# Reading a nanobody interface: mutants against a Methanocella DUF2769 protein

The target is a DUF2769 domain-containing protein from Methanocella, possibly a single domain of it: MDKFDRTVKELKRLEPQDKARKVQRYLVKCQCPSCPSYTDCAKSDNEGIFCLMGNSFRCINEIKGCNCPACPVESELSMKDDMYCMKGSEFENRYFNNLR

The starting binder is a nanobody (VHH) of 125 residues: EVQLVESGGGLVQPGGSLRLSCAASGFDFELYIMSWVRQAPGKGLEWVATIGNFLEPTYYVDSVKGRFTISRDNAKKSLYLQMNSLRAEDTAVYYCARLEHPSILYYDPANYDHRGQGTLVTVSS

Predicted structure:
Amino acid sequence: MDKFDRTVKELKRLEPQDKARKVQRYLVKCQCPSCPSYTDCAKSDNEGIFCLMGNSFRCINEIKGCNCPACPVESELSMKDDMYCMKGSEFENRYFNNLR
Amino acid sequence: EVQLVESGGGLVQPGGSLRLSCAASGFDFELYIMSWVRQAPGKGLEWVATIGNFLEPTYYVDSVKGRFTISRDNAKKSLYLQMNSLRAEDTAVYYCARLEHPSILYYDPANYDHRGQGTLVTVSS
């Protein structure tokens, strides 16, 4: 069980106020708004932290670069994948594949 | 077998409120992205709202933003839609729907592999 798995368990037990506070701390560190693939559309919709939230709702549909390998959130949570804005979240990658 | 059962619909006056519920069974509810979609009389399906699986991000069609709130209770395997400031144009059968794959478009009703029988909401004077 790595840091990501422990963080998932922690967040599931938190009250909404405490969960929102912890998510806000990740938002502050998030490199998505400065990523070459991030669009004005995504900014207007306040999208971000795709590694935790899942793929972009409607605003990012092509990759022009990727900041994920250099992102403090990714290193803090022991994540190593990239292009989460197009591919979906680390949660989905780790846990959804077991739904066969 | 996947089952979704909607409830909470009814007749309400414009400006009123209703809370819809959806009871889910037969699948690991917390891992799925869930949505409400609706079908007005004589019209096709319209996406209303979506709630994600982990951090539960929420998304709404523009016509309901600020009036409707989607939520979920994973312990009770239940999805909810709180509808406030209801308007005549909100009259429809409302369906609880499960997104087939997490990496596909949330707002396209064709991407939902299961939905219930629906619950009728009528907004009329």

Residues are numbered sequentially along each chain, not by an antibody scheme. All structures here are computed, and every effect on binding is a prediction drawn from them rather than a measurement.

The site combines helices and loops. At the start, the binder's CDR2 meets the target's hydrophobic helix residues V8, L11, V23, L52, M53 and F91, and binder N53 hydrogen-bonds to target E92. CDR1 lies against target F91, F96 and L99, with a salt bridge from binder E30 to target K12. CDR3 reaches target N55, E92 and F96, while binder W47, Y59, Y106 and Y107 gather around F57 on a target loop.

## 1. L105R

What happens when L105R puts a positive charge in CDR3? The change is predicted to be harmless but no help, so the starting design stays. Binder L105 has no consistent target contact, whereas arginine hydrogen-bonds to target N61 and the backbone of S56 and I60. Such bonds may only repay the cost of taking polar groups out of water.

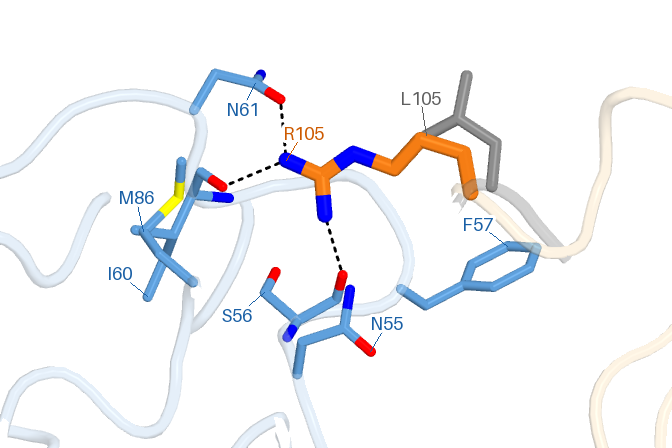
L105R near target S56, I60 and N61, with the old side chain in gray, the new one in orange and target residues in blue. Each close-up shows one of several predicted models, with close polar atoms joined by dashes; some don't hold up in repeat predictions, and the text doesn't count them.

## 2. Y106I

Can isoleucine stand in for a CDR3 tyrosine, as Y106I? It is expected to reduce affinity and is dropped. The tyrosine rests against target F57 and hydrogen-bonds to target N55. The mutant cannot be placed reliably, but a plausible reading is that this position prefers a flat ring with a polar group to a branched hydrocarbon.

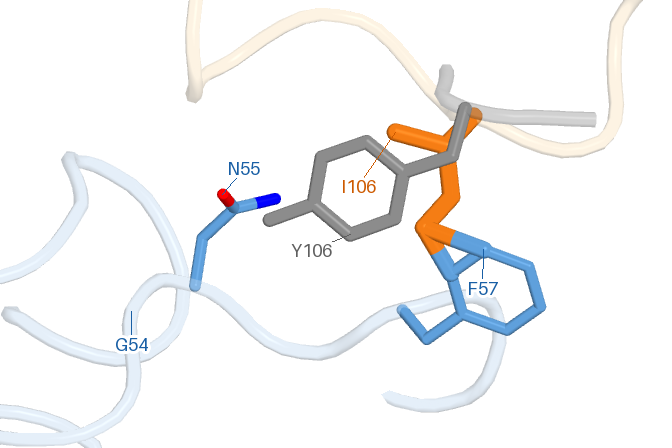
Y106I with target G54, N55 and F57.

## 3. F54L and P57Y

How does CDR2 respond to F54L and P57Y together? The pair is predicted to destabilize the complex, and the starting design stands. Binder F54 sits against target V8, L11 and F91, and binder P57 against target M53. One side chain shrinks while the other grows and gives up proline's backbone restraint. With no dependable model of the bound mutant, this comparison cannot separate their effects.

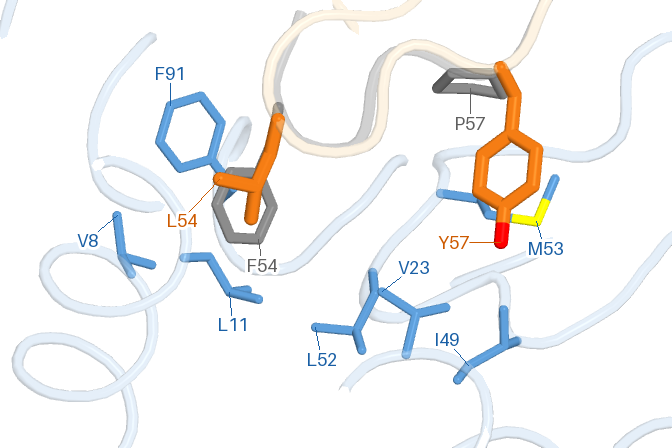
F54L and P57Y among target V8, L11, V23, L52, M53 and F91.

## 4. L55V

Does it matter if L55V shortens a CDR2 side chain by one carbon? The change is predicted to be very harmful and is not kept. Binder L55 reaches target V23, L52 and M53, while the mutant's binding mode is uncertain. Valine is also hydrophobic, but it branches closer to the backbone and probably cannot reach far enough to fill this patch.

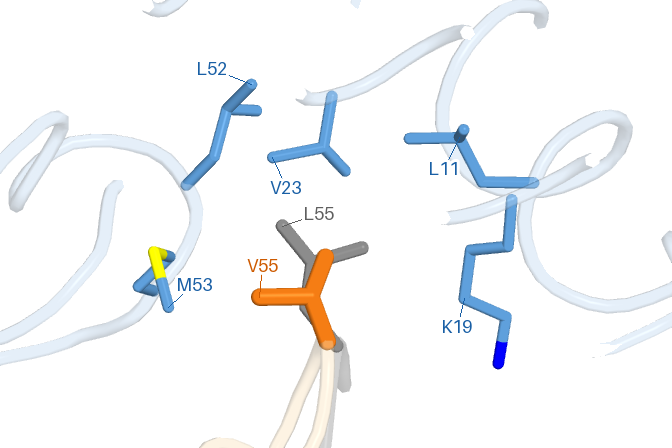
L55V with target L11, K19, V23, L52 and M53.

## 5. F54Y

What does an added hydroxyl, F54Y, do in CDR2? It is expected to reduce affinity sharply, so the starting design remains. The phenylalanine lies among target V8, L11 and F91, and the tyrosine mutant has no trustworthy placement. None of those target side chains can hydrogen-bond, which suggests that the hydroxyl would be buried without a partner or would crowd the site.

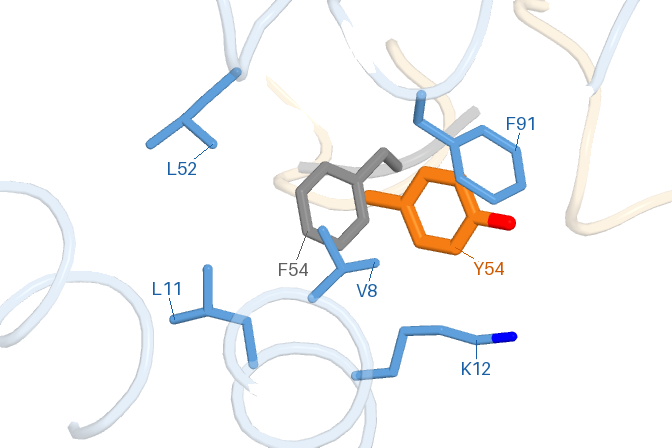
F54Y with target V8, L11, K12, L52 and F91.

## 6. F54L and Y106H

What if F54L in CDR2 comes with Y106H in CDR3? Together they are predicted to stabilize the complex, and this mutant becomes the best design so far.

Binder L54 keeps the phenylalanine's contacts with target V8, L11 and F91, and neighboring binder L55 now reaches target L11 too. Binder H106 keeps a ring against target F57, although this model lacks the tyrosine's hydrogen bond to target N55. Neither change is tested alone, so the credit belongs to the pair. Since leucine is acceptable here, P57Y looks like the likelier problem in mutant 3.

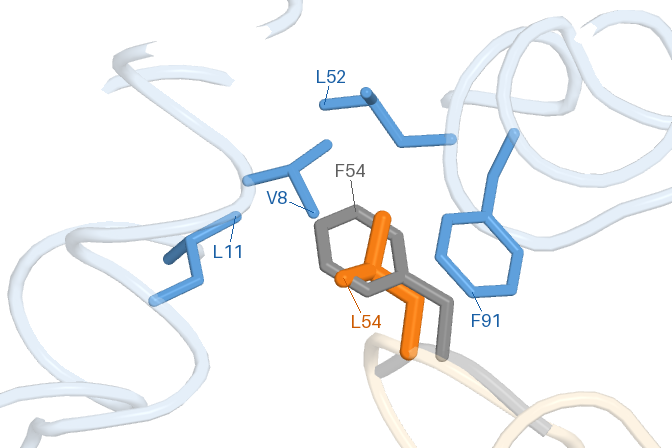
F54L with target V8, L11, L52 and F91.

## 7. L54D

How does an acid of similar size fare at that CDR2 position, as L54D? A large loss of affinity is predicted, and leucine stays. Binder L54 fits against target V8, L11 and F91, whereas the aspartate mutant cannot be positioned with confidence. A carboxylate is costly to strip of water, and these nonpolar neighbors presumably offer nothing in return.

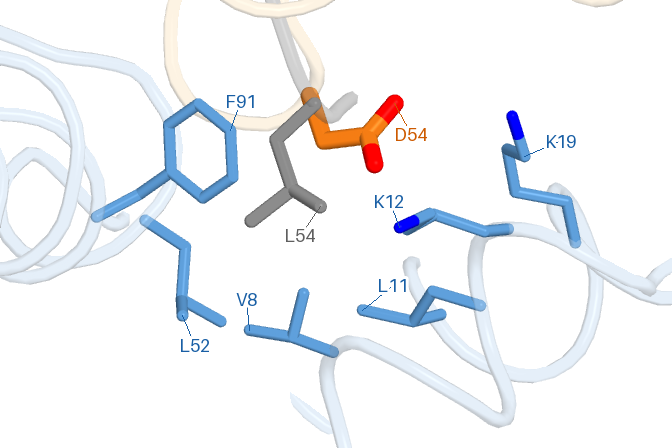
L54D, laid onto the earlier design's pose, with target V8, L11, K12, K19, L52 and F91.

## 8. L31Y

What comes of placing an aromatic ring in CDR1 with L31Y? The change is expected to enhance affinity and is carried forward.

Just before the change, binder L31 touches target F91, Y95, F96 and L99. Tyrosine concentrates on F91 and Y95. Meanwhile, binder D28 settles against target Y95 and hydrogen-bonds to it, and binder T50 meets target F57. The ring may suit this aromatic stretch of helix and help seat the rest of CDR1, even though it touches less of the helix itself.

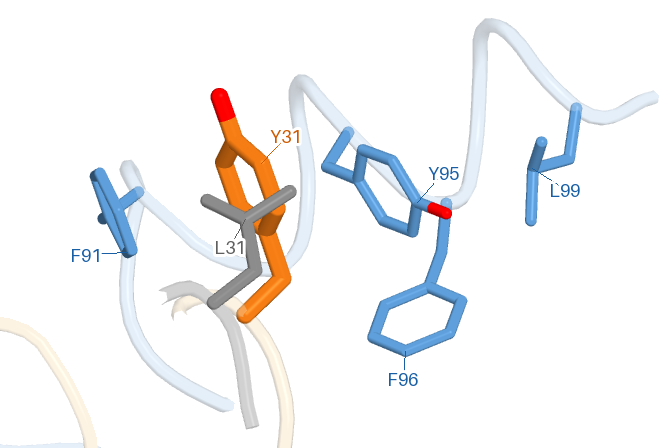
L31Y with target F91, Y95, F96 and L99.

## 9. H101R and L105R

What do two arginines, H101R and L105R, do to CDR3? Predicted affinity is about the same, and neither is kept. Binder H101 lies against target E92 and F96, while R101 only grazes F96. Binder R105 trades leucine's faint touch on target F57 for hydrogen bonds to target N61 and the backbone of S56 and I60.

Elsewhere, binder T50 loses target F57, and binder H106 loses a hydrogen bond to target N55 that it makes in the best design so far. The gains and losses may simply cancel.

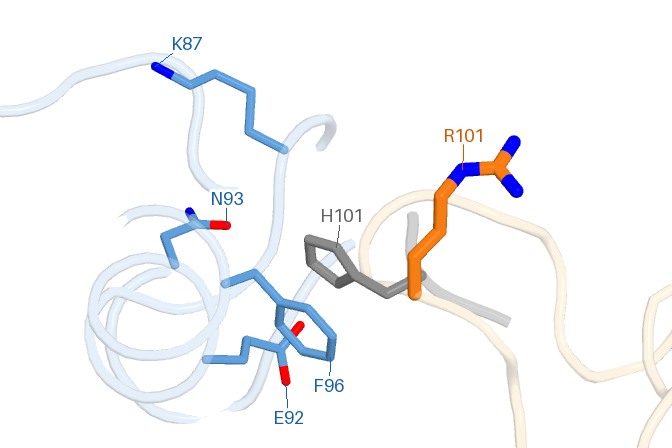
H101R with target K87, E92, N93 and F96.

## 10. Y59E

Can glutamate take the place of a CDR2 tyrosine in Y59E? This mutant is predicted to destabilize the complex and is set aside. Both side chains touch target F57, but glutamate also brings its negative charge close to target E47. Repulsion and the loss of a broad ring against F57 are both plausible causes.

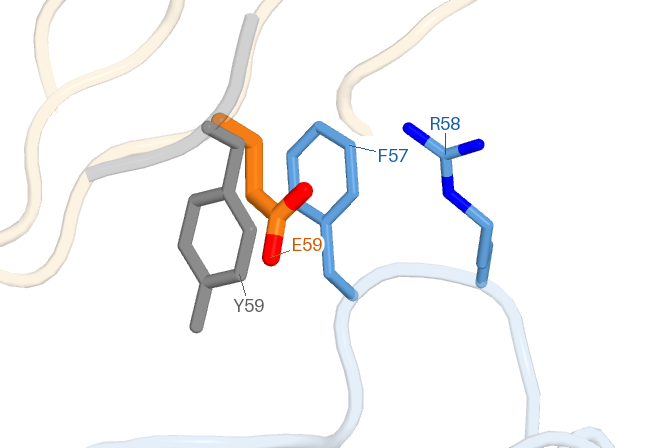
Y59E with target F57 and R58.

## 11. L105R

How does L105R alone behave in CDR3 of the best design so far? It is predicted to be neutral, and leucine stays. In place of a glancing contact with target F57, arginine hydrogen-bonds to the backbone of target S56 and I60, while binder T50 loses touch with F57. As in mutants 1 and 9, added hydrogen bonds do not translate into a better design.

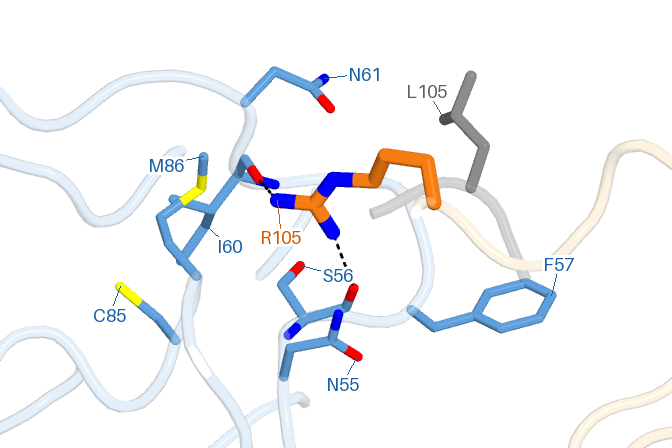
L105R with target N55, S56, F57, I60 and N61.

## 12. H101E

What about a negative charge in CDR3, through H101E? Affinity is expected to stay much as it is, and the change is not adopted. Histidine contacts target E92 and F96, while glutamate finds no lasting partner. Together with mutant 9, this suggests that the histidine's contacts contribute little.

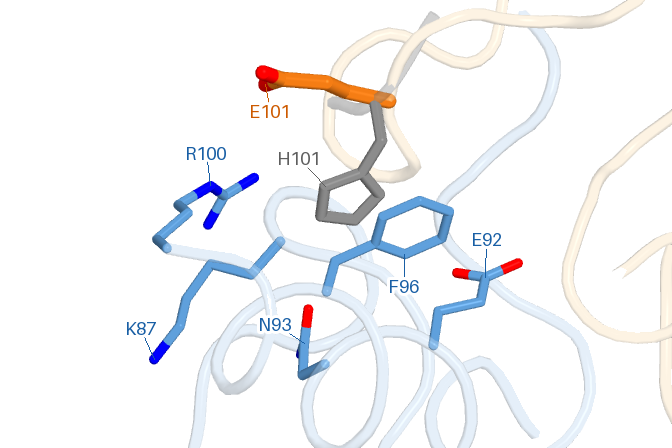
H101E with target K87, E92, N93, F96 and R100.

## 13. D28L and Y31D

What follows when D28L and Y31D move an acid along CDR1? The pair is predicted to destabilize the complex severely and is discarded. Binder L28 has no stable contact, giving up the aspartate's packing and hydrogen bond with target Y95. Binder D31 still touches target F91 and forms a salt bridge with target K12, but it also lets go of Y95.

Binder E30 gains packing against K12, and target K19 gains a salt bridge to binder E56 and a hydrogen bond to the backbone of binder L54. Binder N53 loses target F91. The new polar contacts apparently cannot replace the hold on Y95, though the blame cannot be assigned to either change alone.

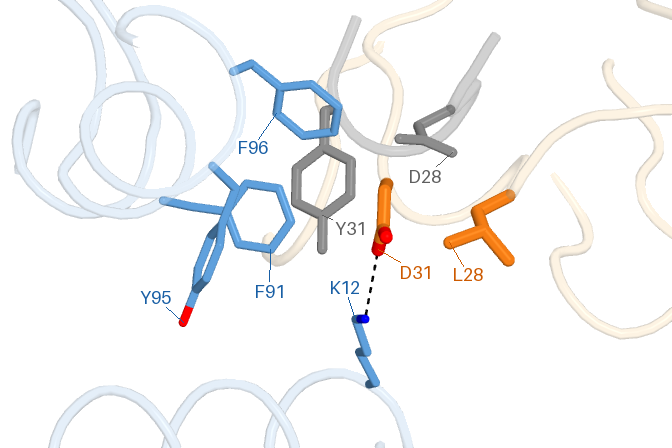
Y31D and D28L with target K12, F91, Y95 and F96.

## 14. Y32Q

Is glutamine a match for the next CDR1 tyrosine, as Y32Q? The change is predicted to be harmful, so Y32 remains. The tyrosine leans on target F96, whereas glutamine only brushes target Y95 and F96. A flexible amide probably covers this aromatic surface less well than a ring does.

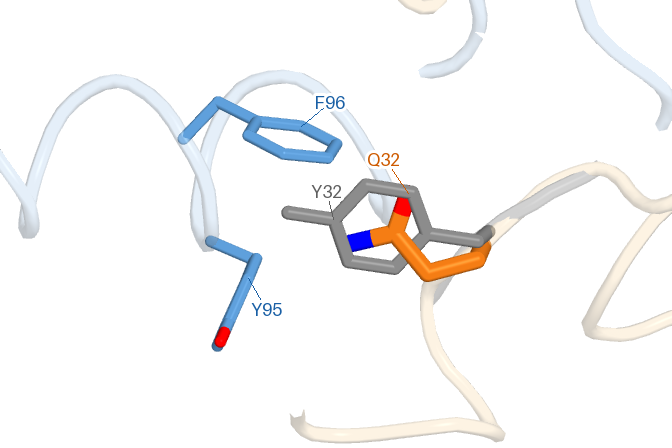
Y32Q with target Y95 and F96.

## 15. N53H and H101L

How do N53H in CDR2 and H101L in CDR3 work together? They are expected to reduce affinity, and neither is carried forward. Binder N53 touches target F91 and hydrogen-bonds to target E92. Histidine keeps both interactions, adds packing against E92 and hydrogen-bonds to target S89.

At binder position 101, leucine keeps target E92 but exchanges F96 for Y95, and binder Y32 also loses F96. Uncovering that ring may be the cost, but this pair alone cannot establish it.

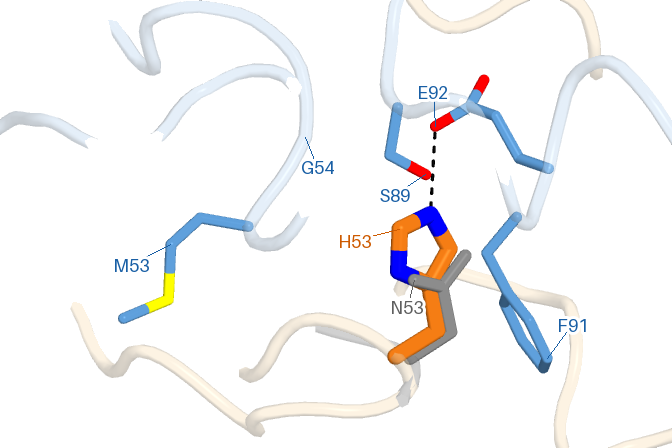
N53H with target M53, G54, S89, F91 and E92.

## 16. N53H

What does N53H do by itself? It is predicted to be harmless, with no clear benefit, so asparagine stays. The CDR2 histidine again lies against target F91 and E92 and adds a hydrogen bond with S89 to the one with E92. Binder H101 also gains a hydrogen bond to E92.

The loss in mutant 15 therefore seems to need H101L, alone or in combination. Since arginine and glutamate are tolerated at 101, leucine's apparent disturbance of binder Y32 is a likelier cause than the removal of histidine.

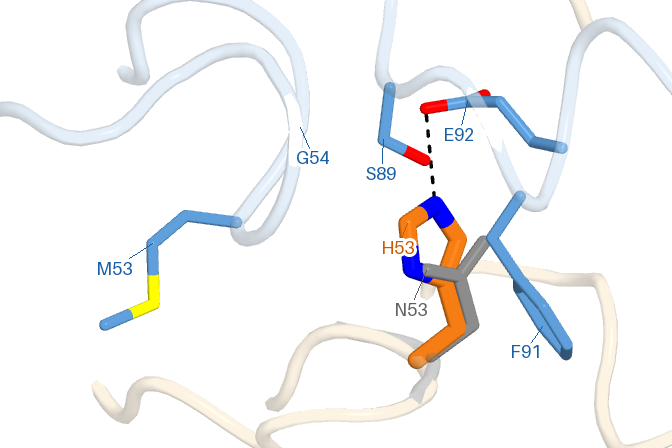
N53H beside target S89, F91 and E92, with M53 and G54 also drawn.

## 17. I104L

Does swapping isomers in CDR3, I104L, make a difference? The change is predicted to be helpful, giving a new best design so far. Binder I104 makes only slight contact with target N55, while L104 hydrogen-bonds to it through the binder backbone. Binder I33 gains contact with target E92, and binder T50 loses target F57.

Leucine's side chain cannot hydrogen-bond, so the benefit is probably indirect. Moving the branch point away from the backbone may let the loop sit more comfortably.

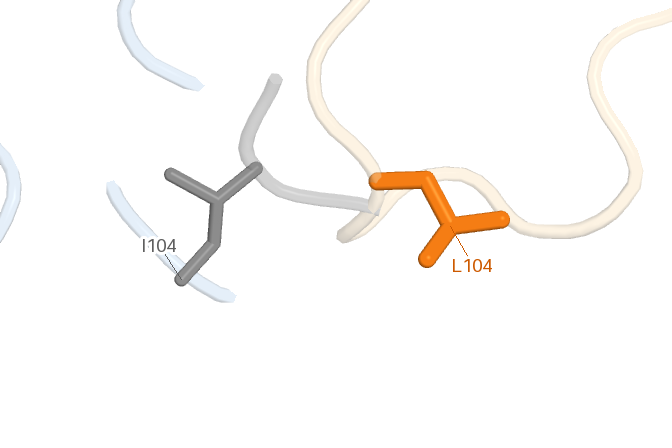
I104L, with the old binder laid onto the new pose and no target residue close enough to be drawn.

## 18. Y31L

What happens if Y31L returns leucine to CDR1? Affinity is expected to fall steeply, and tyrosine stays. Leucine still touches target F91 and Y95, and both it and binder Y32 gain target L99. However, binder D28 loses its hydrogen bond and packing with Y95, and Y32 loses the contact it has by now with that ring. As in mutant 8, Y31 appears to organize its neighbors around target Y95.

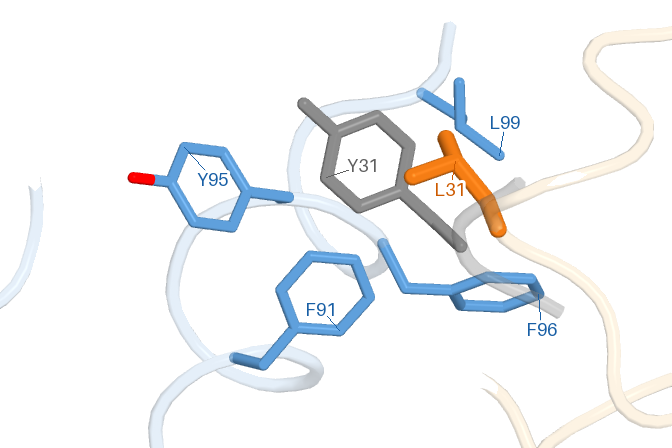
Y31L with target F91, Y95, F96 and L99.

## 19. I33L

How does an isomer swap fare in CDR1, as I33L? It is predicted to destabilize the complex and is not kept. Binder I33 rests against target E92, which leucine scarcely reaches. Binder N53 also loses its packing against E92, and the backbone of binder L104 loses its hydrogen bond to target N55. Isoleucine's shape may thus support both of the other CDR loops.

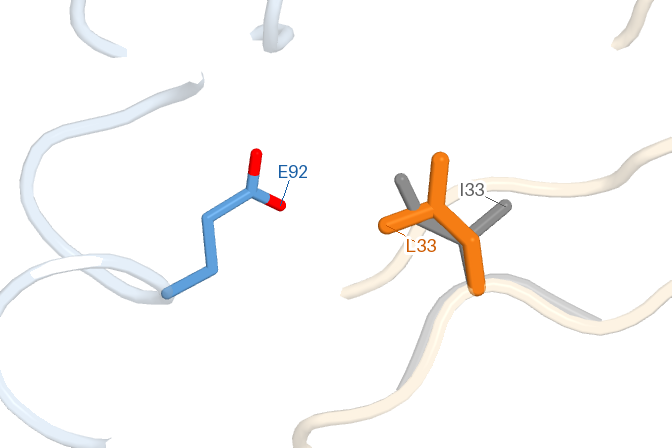
I33L with target E92.

## The final design and what this target wants

The best design overall is mutant 17, which carries L31Y, F54L, I104L and Y106H: EVQLVESGGGLVQPGGSLRLSCAASGFDFEYYIMSWVRQAPGKGLEWVATIGNLLEPTYYVDSVKGRFTISRDNAKKSLYLQMNSLRAEDTAVYYCARLEHPSLLHYDPANYDHRGQGTLVTVSS

It is predicted to bind far better than the starting design, and its interface is modeled with confidence.

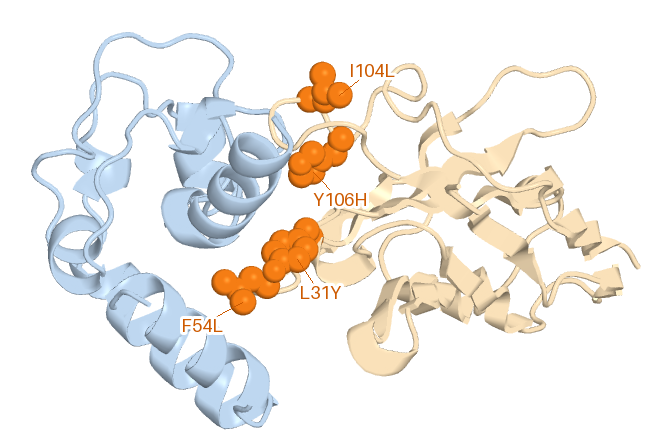
The whole final complex, with the target in pale blue, the binder in pale orange and side chains that differ from the start as orange spheres.

The predictions favor well-fitted hydrophobic side chains in CDR2. Binder L54 and L55 cover target V8, L11, V23, L52, M53 and F91, with binder P57 against M53. In CDR1 they favor tyrosines at 31 and 32 against target F91, Y95 and F96, with binder D28 hydrogen-bonding to Y95. Binder I33 and N53 meet target E92, and binder E30, which is never varied, pairs with target K12.

Around target F57, the favored design presents rings: binder W47, Y59, H106 and Y107. Leucine is preferred to isoleucine at binder position 104, where the backbone joins H106 and the backbone of P102 in hydrogen-bonding to target N55.

On the binder, the predictions argue against a hydroxyl or an acid at 54, a shorter side chain at 55, leucine at 33, and removing the rings at 31, 32, 59 or 106. Position 101 tolerates either charge, though leucine there is suspect, and extra hydrogen bonds from 53 or 105 bring no expected gain in affinity. Above all, the models favor a close fit to the target's hydrophobic and aromatic surfaces.